Engineer: The target is a bacterial winged helix-turn-helix transcriptional regulator: MAYVTEKLAALADPTRLAVFERVAKRPAAVHEIALDFPVSRPAISQHLRVLKDAQLVLDEAVGAQRIYRVDPSGIEEIRSYFDRFWGDALASFKTFIETNPSLNPKDRNAKDRRPPRRAKDNRRKR

The starting binder is: MSDSEKKRFLKVIKETSGSGEFDEVIDIINSSGNPEELLDLFVEFFLEKLANFYRPVTGDTDVSDKESAERMLRIMELVMDLVQ

Predicted structure:
Amino acid sequence: MAYVTEKLAALADPTRLAVFERVAKRPAAVHEIALDFPVSRPAISQHLRVLKDAQLVLDEAVGAQRIYRVDPSGIEEIRSYFDRFWGDALASFKTFIETNPSLNPKDRNAKDRRPPRRAKDNRRKR
Amino acid sequence: MSDSEKKRFLKVIKETSGSGEFDEVIDIINSSGNPEELLDLFVEFFLEKLANFYRPVTGDTDVSDKESAERMLRIMELVMDLVQ
């Protein structure tokens, strides 16, 4: 089972990402995919093997051809990871704003007894 | 970052996250005394988060923080389109 980080690493190569995008438009055999790229059919096959090993595409033998399509389970794993990634990051940003009143000028209109200079003095802990 | 680039970035975050938390943060930004400055800080914060995630995952240390974030953003957009 490939972890989400392995799936993301597989998509990091710009050419392989484009190959994946082509498969996502509609299922295709290697020779059909190769029509859209300035690389050889063996190079396309190698990209598809990396994507398959990362569980981003599936293949099926249809006669003498292998037809590649998106693997929905791999895509859902990435989507679920992004949901958690952003949720954690958004909560972190909200906390950052709430603990740094100088970054939220609206709070400075309230009669707050803690001036921004005290937040600057806390930088000395660095 | 251009206005169009910020708009794209915000759309991706909204669509790939729980919409409640994104909307809450945007409400904080819009209610502030300087929403544009706070939005810039938001964008910078999240670009850093994306870049810090991308480099260890891919091992690609020669890519700038901005380029790292853009590559992740493109992958997120693609995944978003595929689950729609």

Analyst: All structures and binding outcomes here are computed predictions, with no measurements behind them.

Engineer: What do G18R, E21R and F53L do to the starting binder?

Analyst: The predicted effect is positive, and all three are kept. Loop residue R18 now lies against target R79 despite their like charges, while R21 in helix 2 hydrogen-bonds to the target's G87 backbone. In helix 3, L53 keeps target Y81 and F85 but loses L8. No single change can take the credit.

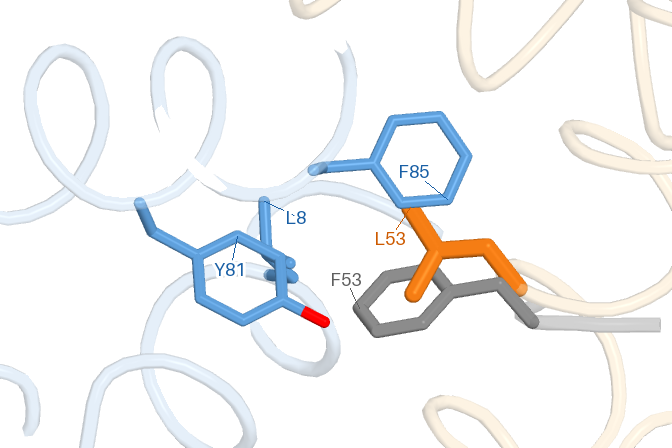
F53L beside target L8, Y81 and F85, with the old side chain gray, the new orange and target residues blue. Here and below, any dashes link polar atoms that lie close in one sampled model; the text goes by what most predictions agree on, which may be fewer bonds.

Engineer: What about T16G, I29H and L41P on that design?

Analyst: This variant is expected to be a much weaker binder. G16 in helix 1 trades a hydrogen bond with target W86 for a backbone one with R79. H29 has no steady contact, and P41 loses target L103. Glycine and proline may also destabilize their helices.

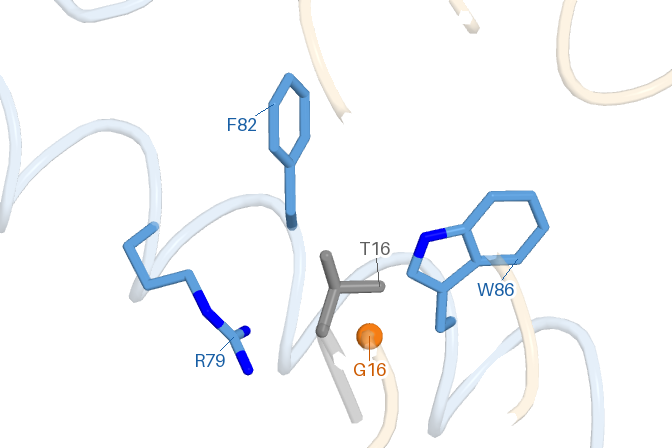
T16G with target R79, F82 and W86.

Engineer: And F46Y with V79A?

Analyst: The pair is inferior by the score. In helix 3, Y46 hydrogen-bonds to the target backbone at A89 and L90 but loses F93. In helix 4, the smaller A79 keeps target I78 and loses R79 and F82. The lost packing plausibly outweighs the new bonds.

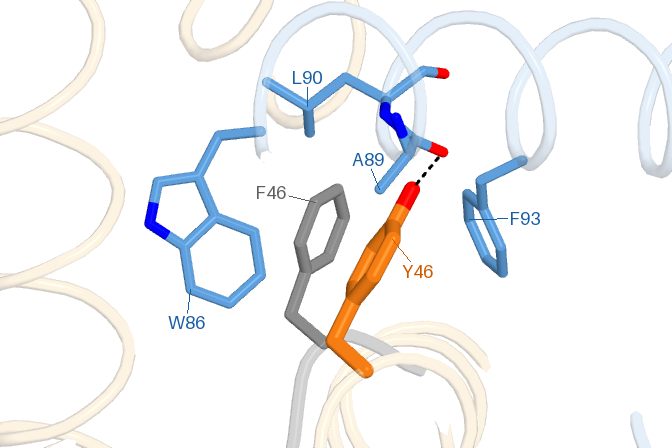
F46Y with target W86, A89, L90 and F93.

Engineer: How do T16S, G33E and M80N fare?

Analyst: They are expected to make a stronger binder, now the best design so far. S16 rests against target W86, where threonine made a hydrogen bond. Loop position 33 and helix 4 position 80 give up faint contacts with target P105 and R79. These contacts don't explain the gain.

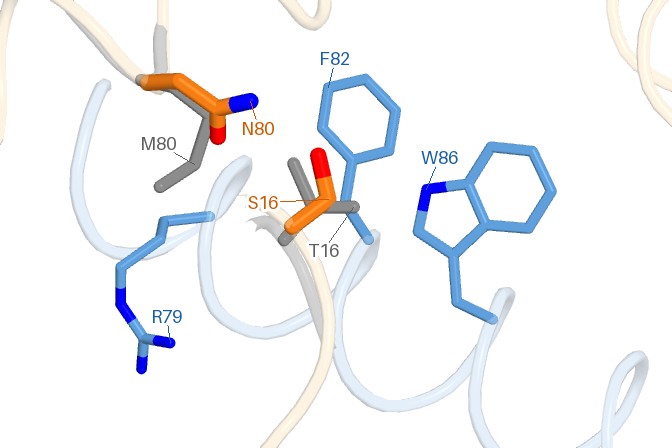
T16S and M80N with target R79, F82 and W86.

Engineer: What happens with S16K, F46E and Y54H?

Analyst: The predicted effect is strongly negative. K16 still meets target W86, but E46 loses target L90 and F93, and H54 in helix 3 loosens its contact with target A12. Putting a charge into the hydrophobic patch that binder F46 covered is a likely cost.

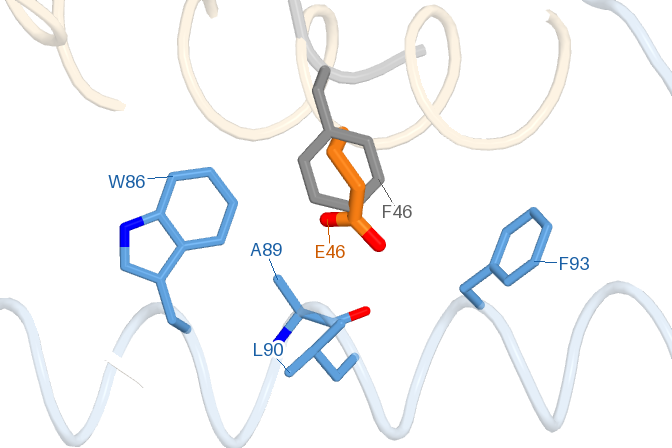
F46E with target W86, A89, L90 and F93.

Engineer: What about E33K and L82F?

Analyst: The variant ties by the score and is not kept. K33 reaches target R108, while binder F82 in helix 4 keeps target I75 and exchanges F20 and A24 for V70. Gains and losses may cancel.

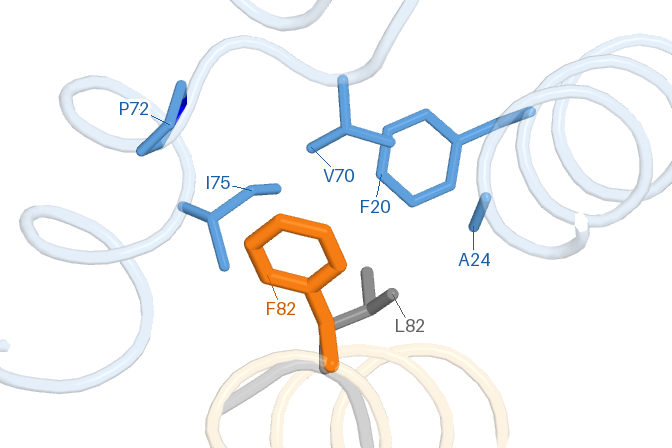
L82F with target F20, A24, V70 and I75.

Engineer: And L38I, L41F and L50I, all in helix 3?

Analyst: The predicted effect is neutral, so the leucines stay. Position 38 moves from target I97 to L103, and position 41 from target L103 to F93 and F96. I50 keeps target W86 but loses F85. These hydrophobic swaps seem only to redistribute the packing.

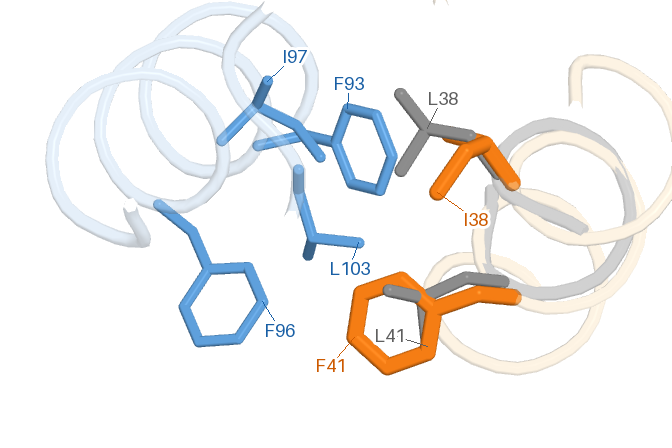
L41F and L38I with target F93, F96, I97 and L103.

Engineer: What do M76Q and L78V do in helix 4?

Analyst: This variant is superior by the score and becomes the best design so far. Q76 loses target F85 but stays against F82 and W86, adding a hydrogen bond to the tryptophan. V78 adds target L17 to F20 and E21. Glutamine may suit this spot because it can both pack and bond, though either change could be responsible.

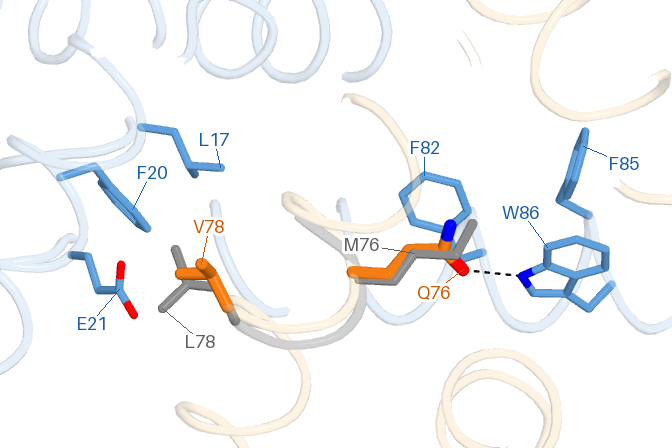
M76Q and L78V with target L17, F20, E21, F82, F85 and W86.

Engineer: How about S16R and E37Q?

Analyst: A weaker binder is expected. R16 forms a salt bridge with target D83 but sits near the positive R79, and the backbone hydrogen bonds from binder positions 16 and 18 to D83 disappear. Position 37 in helix 3 has no steady contact either way, so the arginine is the likelier cause.

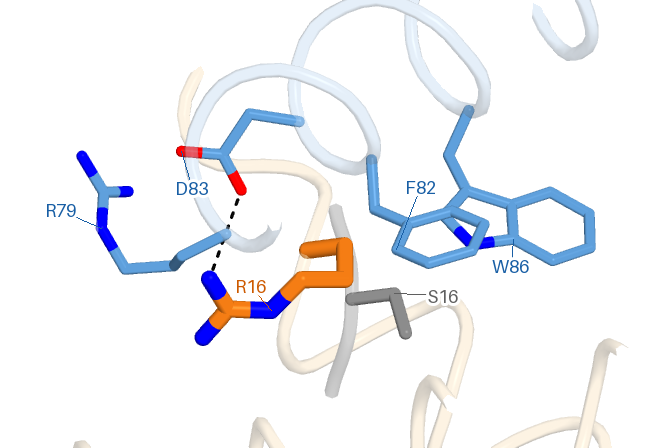
S16R with target R79, F82, D83 and W86.

Engineer: What follows from I13L, E37L and F46I?

Analyst: The result is far inferior by the score. I46 keeps only target W86, losing A89, L90 and F93. The binder shifts, with position 13 in helix 1 moving from target W86 to L90 and F93, and L37 meeting target L103. Isoleucine may be too small to replace the ring.

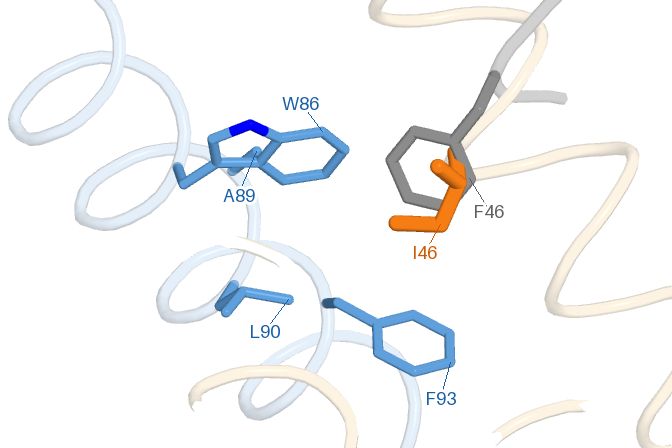
F46I with target W86, A89, L90 and F93.

Engineer: And S17A, E37N and Y54D?

Analyst: The predicted effect is again strongly negative. Loop residue A17 settles against target W86, N37 grazes target N104 and P105, and position 54 still only brushes target A12. The binder shifts, separating its I13 from target W86 and breaking its R18 bond to target D83. Which change drives this is unclear.

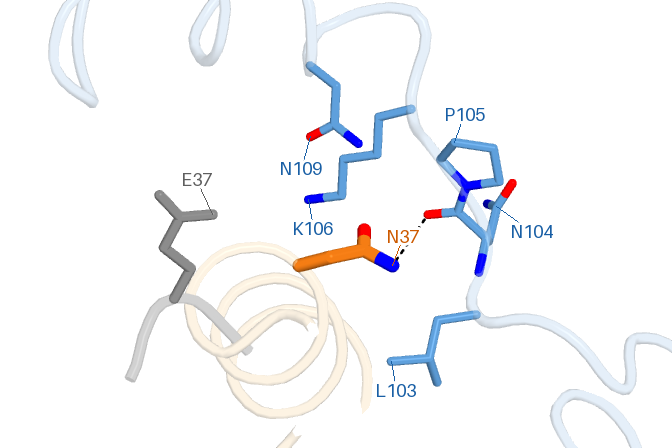
E37N with target L103, N104 and P105, the old binder overlaid on the new pose.

Engineer: What about L38S with L41F?

Analyst: Predicted binding is about the same, and neither is kept. S38 gives up light contacts with target F93, I97 and L103, while F41 sits more firmly on target F93, perhaps compensating.

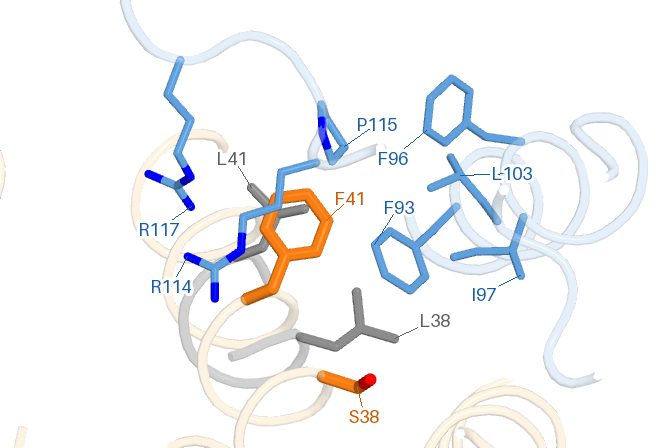
L41F and L38S with target F93, F96, I97 and L103.

Engineer: How do R18D, Q76R and L82W turn out?

Analyst: The variant is expected to be a far weaker binder. It cannot be placed reliably, so its contacts are unknown. Previously, R18 bonded to target D83, Q76 to target W86, and L82 lay among target F20, A24 and I75. Charge repulsion or added bulk could disrupt those sites.

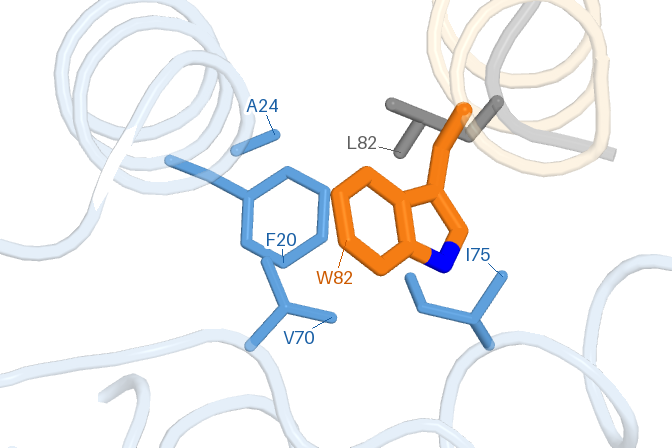
L82W with target F20, A24, V70 and I75.

Engineer: And S32V, R74E and L82R?

Analyst: By the score this is far inferior, and its position on the target is also uncertain. Loop residue S32 only grazed the target, but R74 in helix 4 formed a salt bridge with target E21, which glutamate would probably repel. R82 would bring charge to a hydrophobic site.

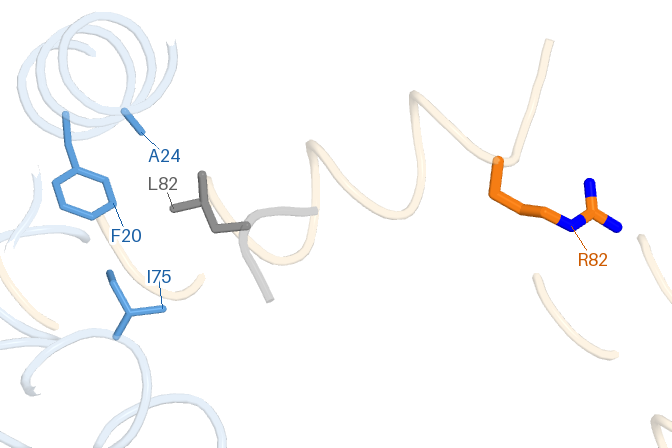
L82R with target F20, A24 and I75, the variant overlaid on the earlier design's pose.

Engineer: What do I13S, S32D and E33M do?

Analyst: Their predicted effect is neutral, and they are not carried forward. S13 still meets target W86, and D32 gains a salt bridge with target R108. M33 trades a salt bridge with target K111 for contacts with R108, N109 and D112. Binder L50 and Q76 lose packing against target W86, possibly offsetting the gains.

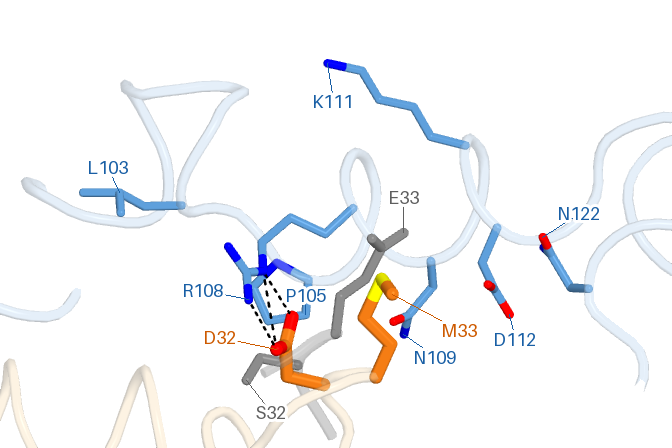
E33M and S32D with target P105, R108, N109, K111 and D112.

Engineer: What about I13K, E37Y and L38Y?

Analyst: A much weaker binder is expected. K13 touches target L90 as well as W86, Y37 brushes target P115, and Y38 hydrogen-bonds to the target's L103 backbone. These added contacts don't explain the drop, though lysine's charge may be costly on that hydrophobic surface.

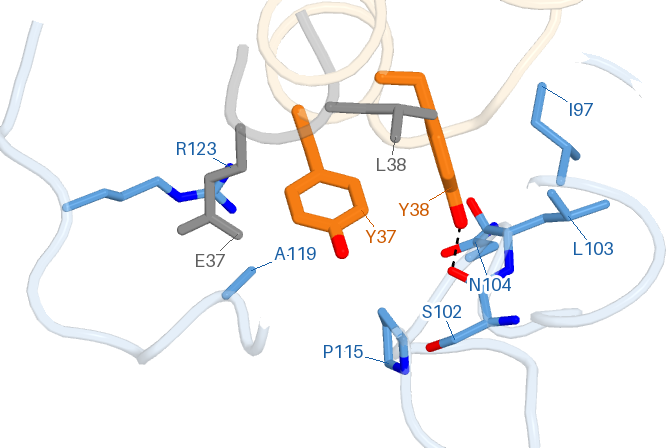
L38Y and E37Y with target I97, L103 and P115.

Engineer: And S31G, N34E and L41S?

Analyst: The variant is level by the score, so the best design so far stands. G31 in helix 2 still brushes target P105, loop position 34 has no steady contact, and S41 keeps a faint one with target F93. There was probably little to lose here.

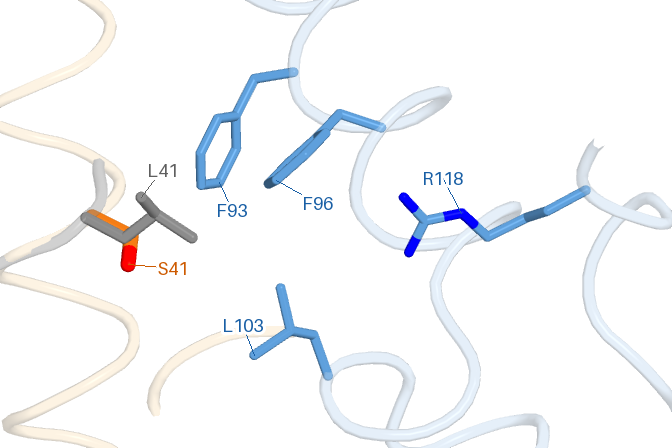
L41S with target F93, F96 and L103.

Engineer: How do N30E, T58S and Q76M fare?

Analyst: The predicted effect is large and negative. E30 in helix 2 grazes target F96, and S58 in helix 3 still brushes target A12 but no longer A9. M76 stays against target F82 and W86 without the hydrogen bond. That loss may contribute, but earlier best designs also had methionine, so the other changes may matter too.

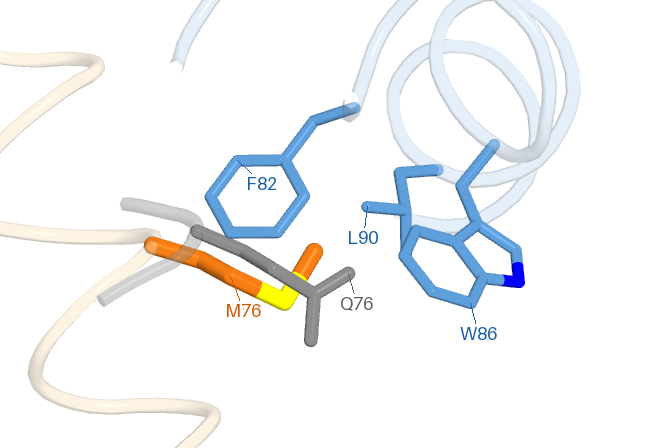
Q76M with target F82, W86 and L90, the old binder overlaid on the new pose.

Engineer: Which design is best overall?

Analyst: The one carrying T16S, G18R, E21R, G33E, F53L, M76Q, L78V and M80N, which is expected to be a much stronger binder than the start: MSDSEKKRFLKVIKESSRSGRFDEVIDIINSSENPEELLDLFVEFFLEKLANLYRPVTGDTDVSDKESAERMLRIQEVVNDLVQ

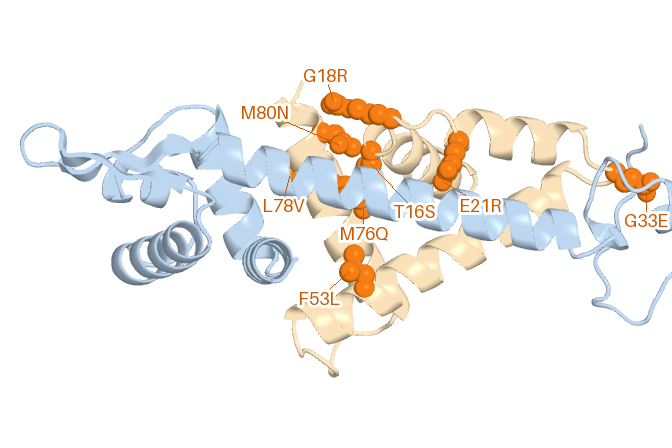
The final complex, with the target pale blue, the binder pale orange and side chains that differ from the start as orange spheres.

Engineer: What does this target want from a binder?

Analyst: The predictions favor hydrophobic cover over target W86, A89, L90 and F93, from binder F46 supported by I13, V25, F42, F45 and L50. In helix 4 they favor glutamine at 76 bonding to target W86, modest aliphatic side chains at 78 and 82 against target F20, and arginine at 74 opposite target E21. Serine at 16 and arginine at 18 fit with backbone bonds to target D83, while binder positions 31 to 34, 38 and 41 accept several substitutions.

Because the changes came in groups, individual lessons remain inferences. The predictions argue against replacing binder F46, adding charge at 13, 54 or 82, reversing it at 18 or 74, placing a long basic side chain or glycine at 16, and putting proline in helix 3.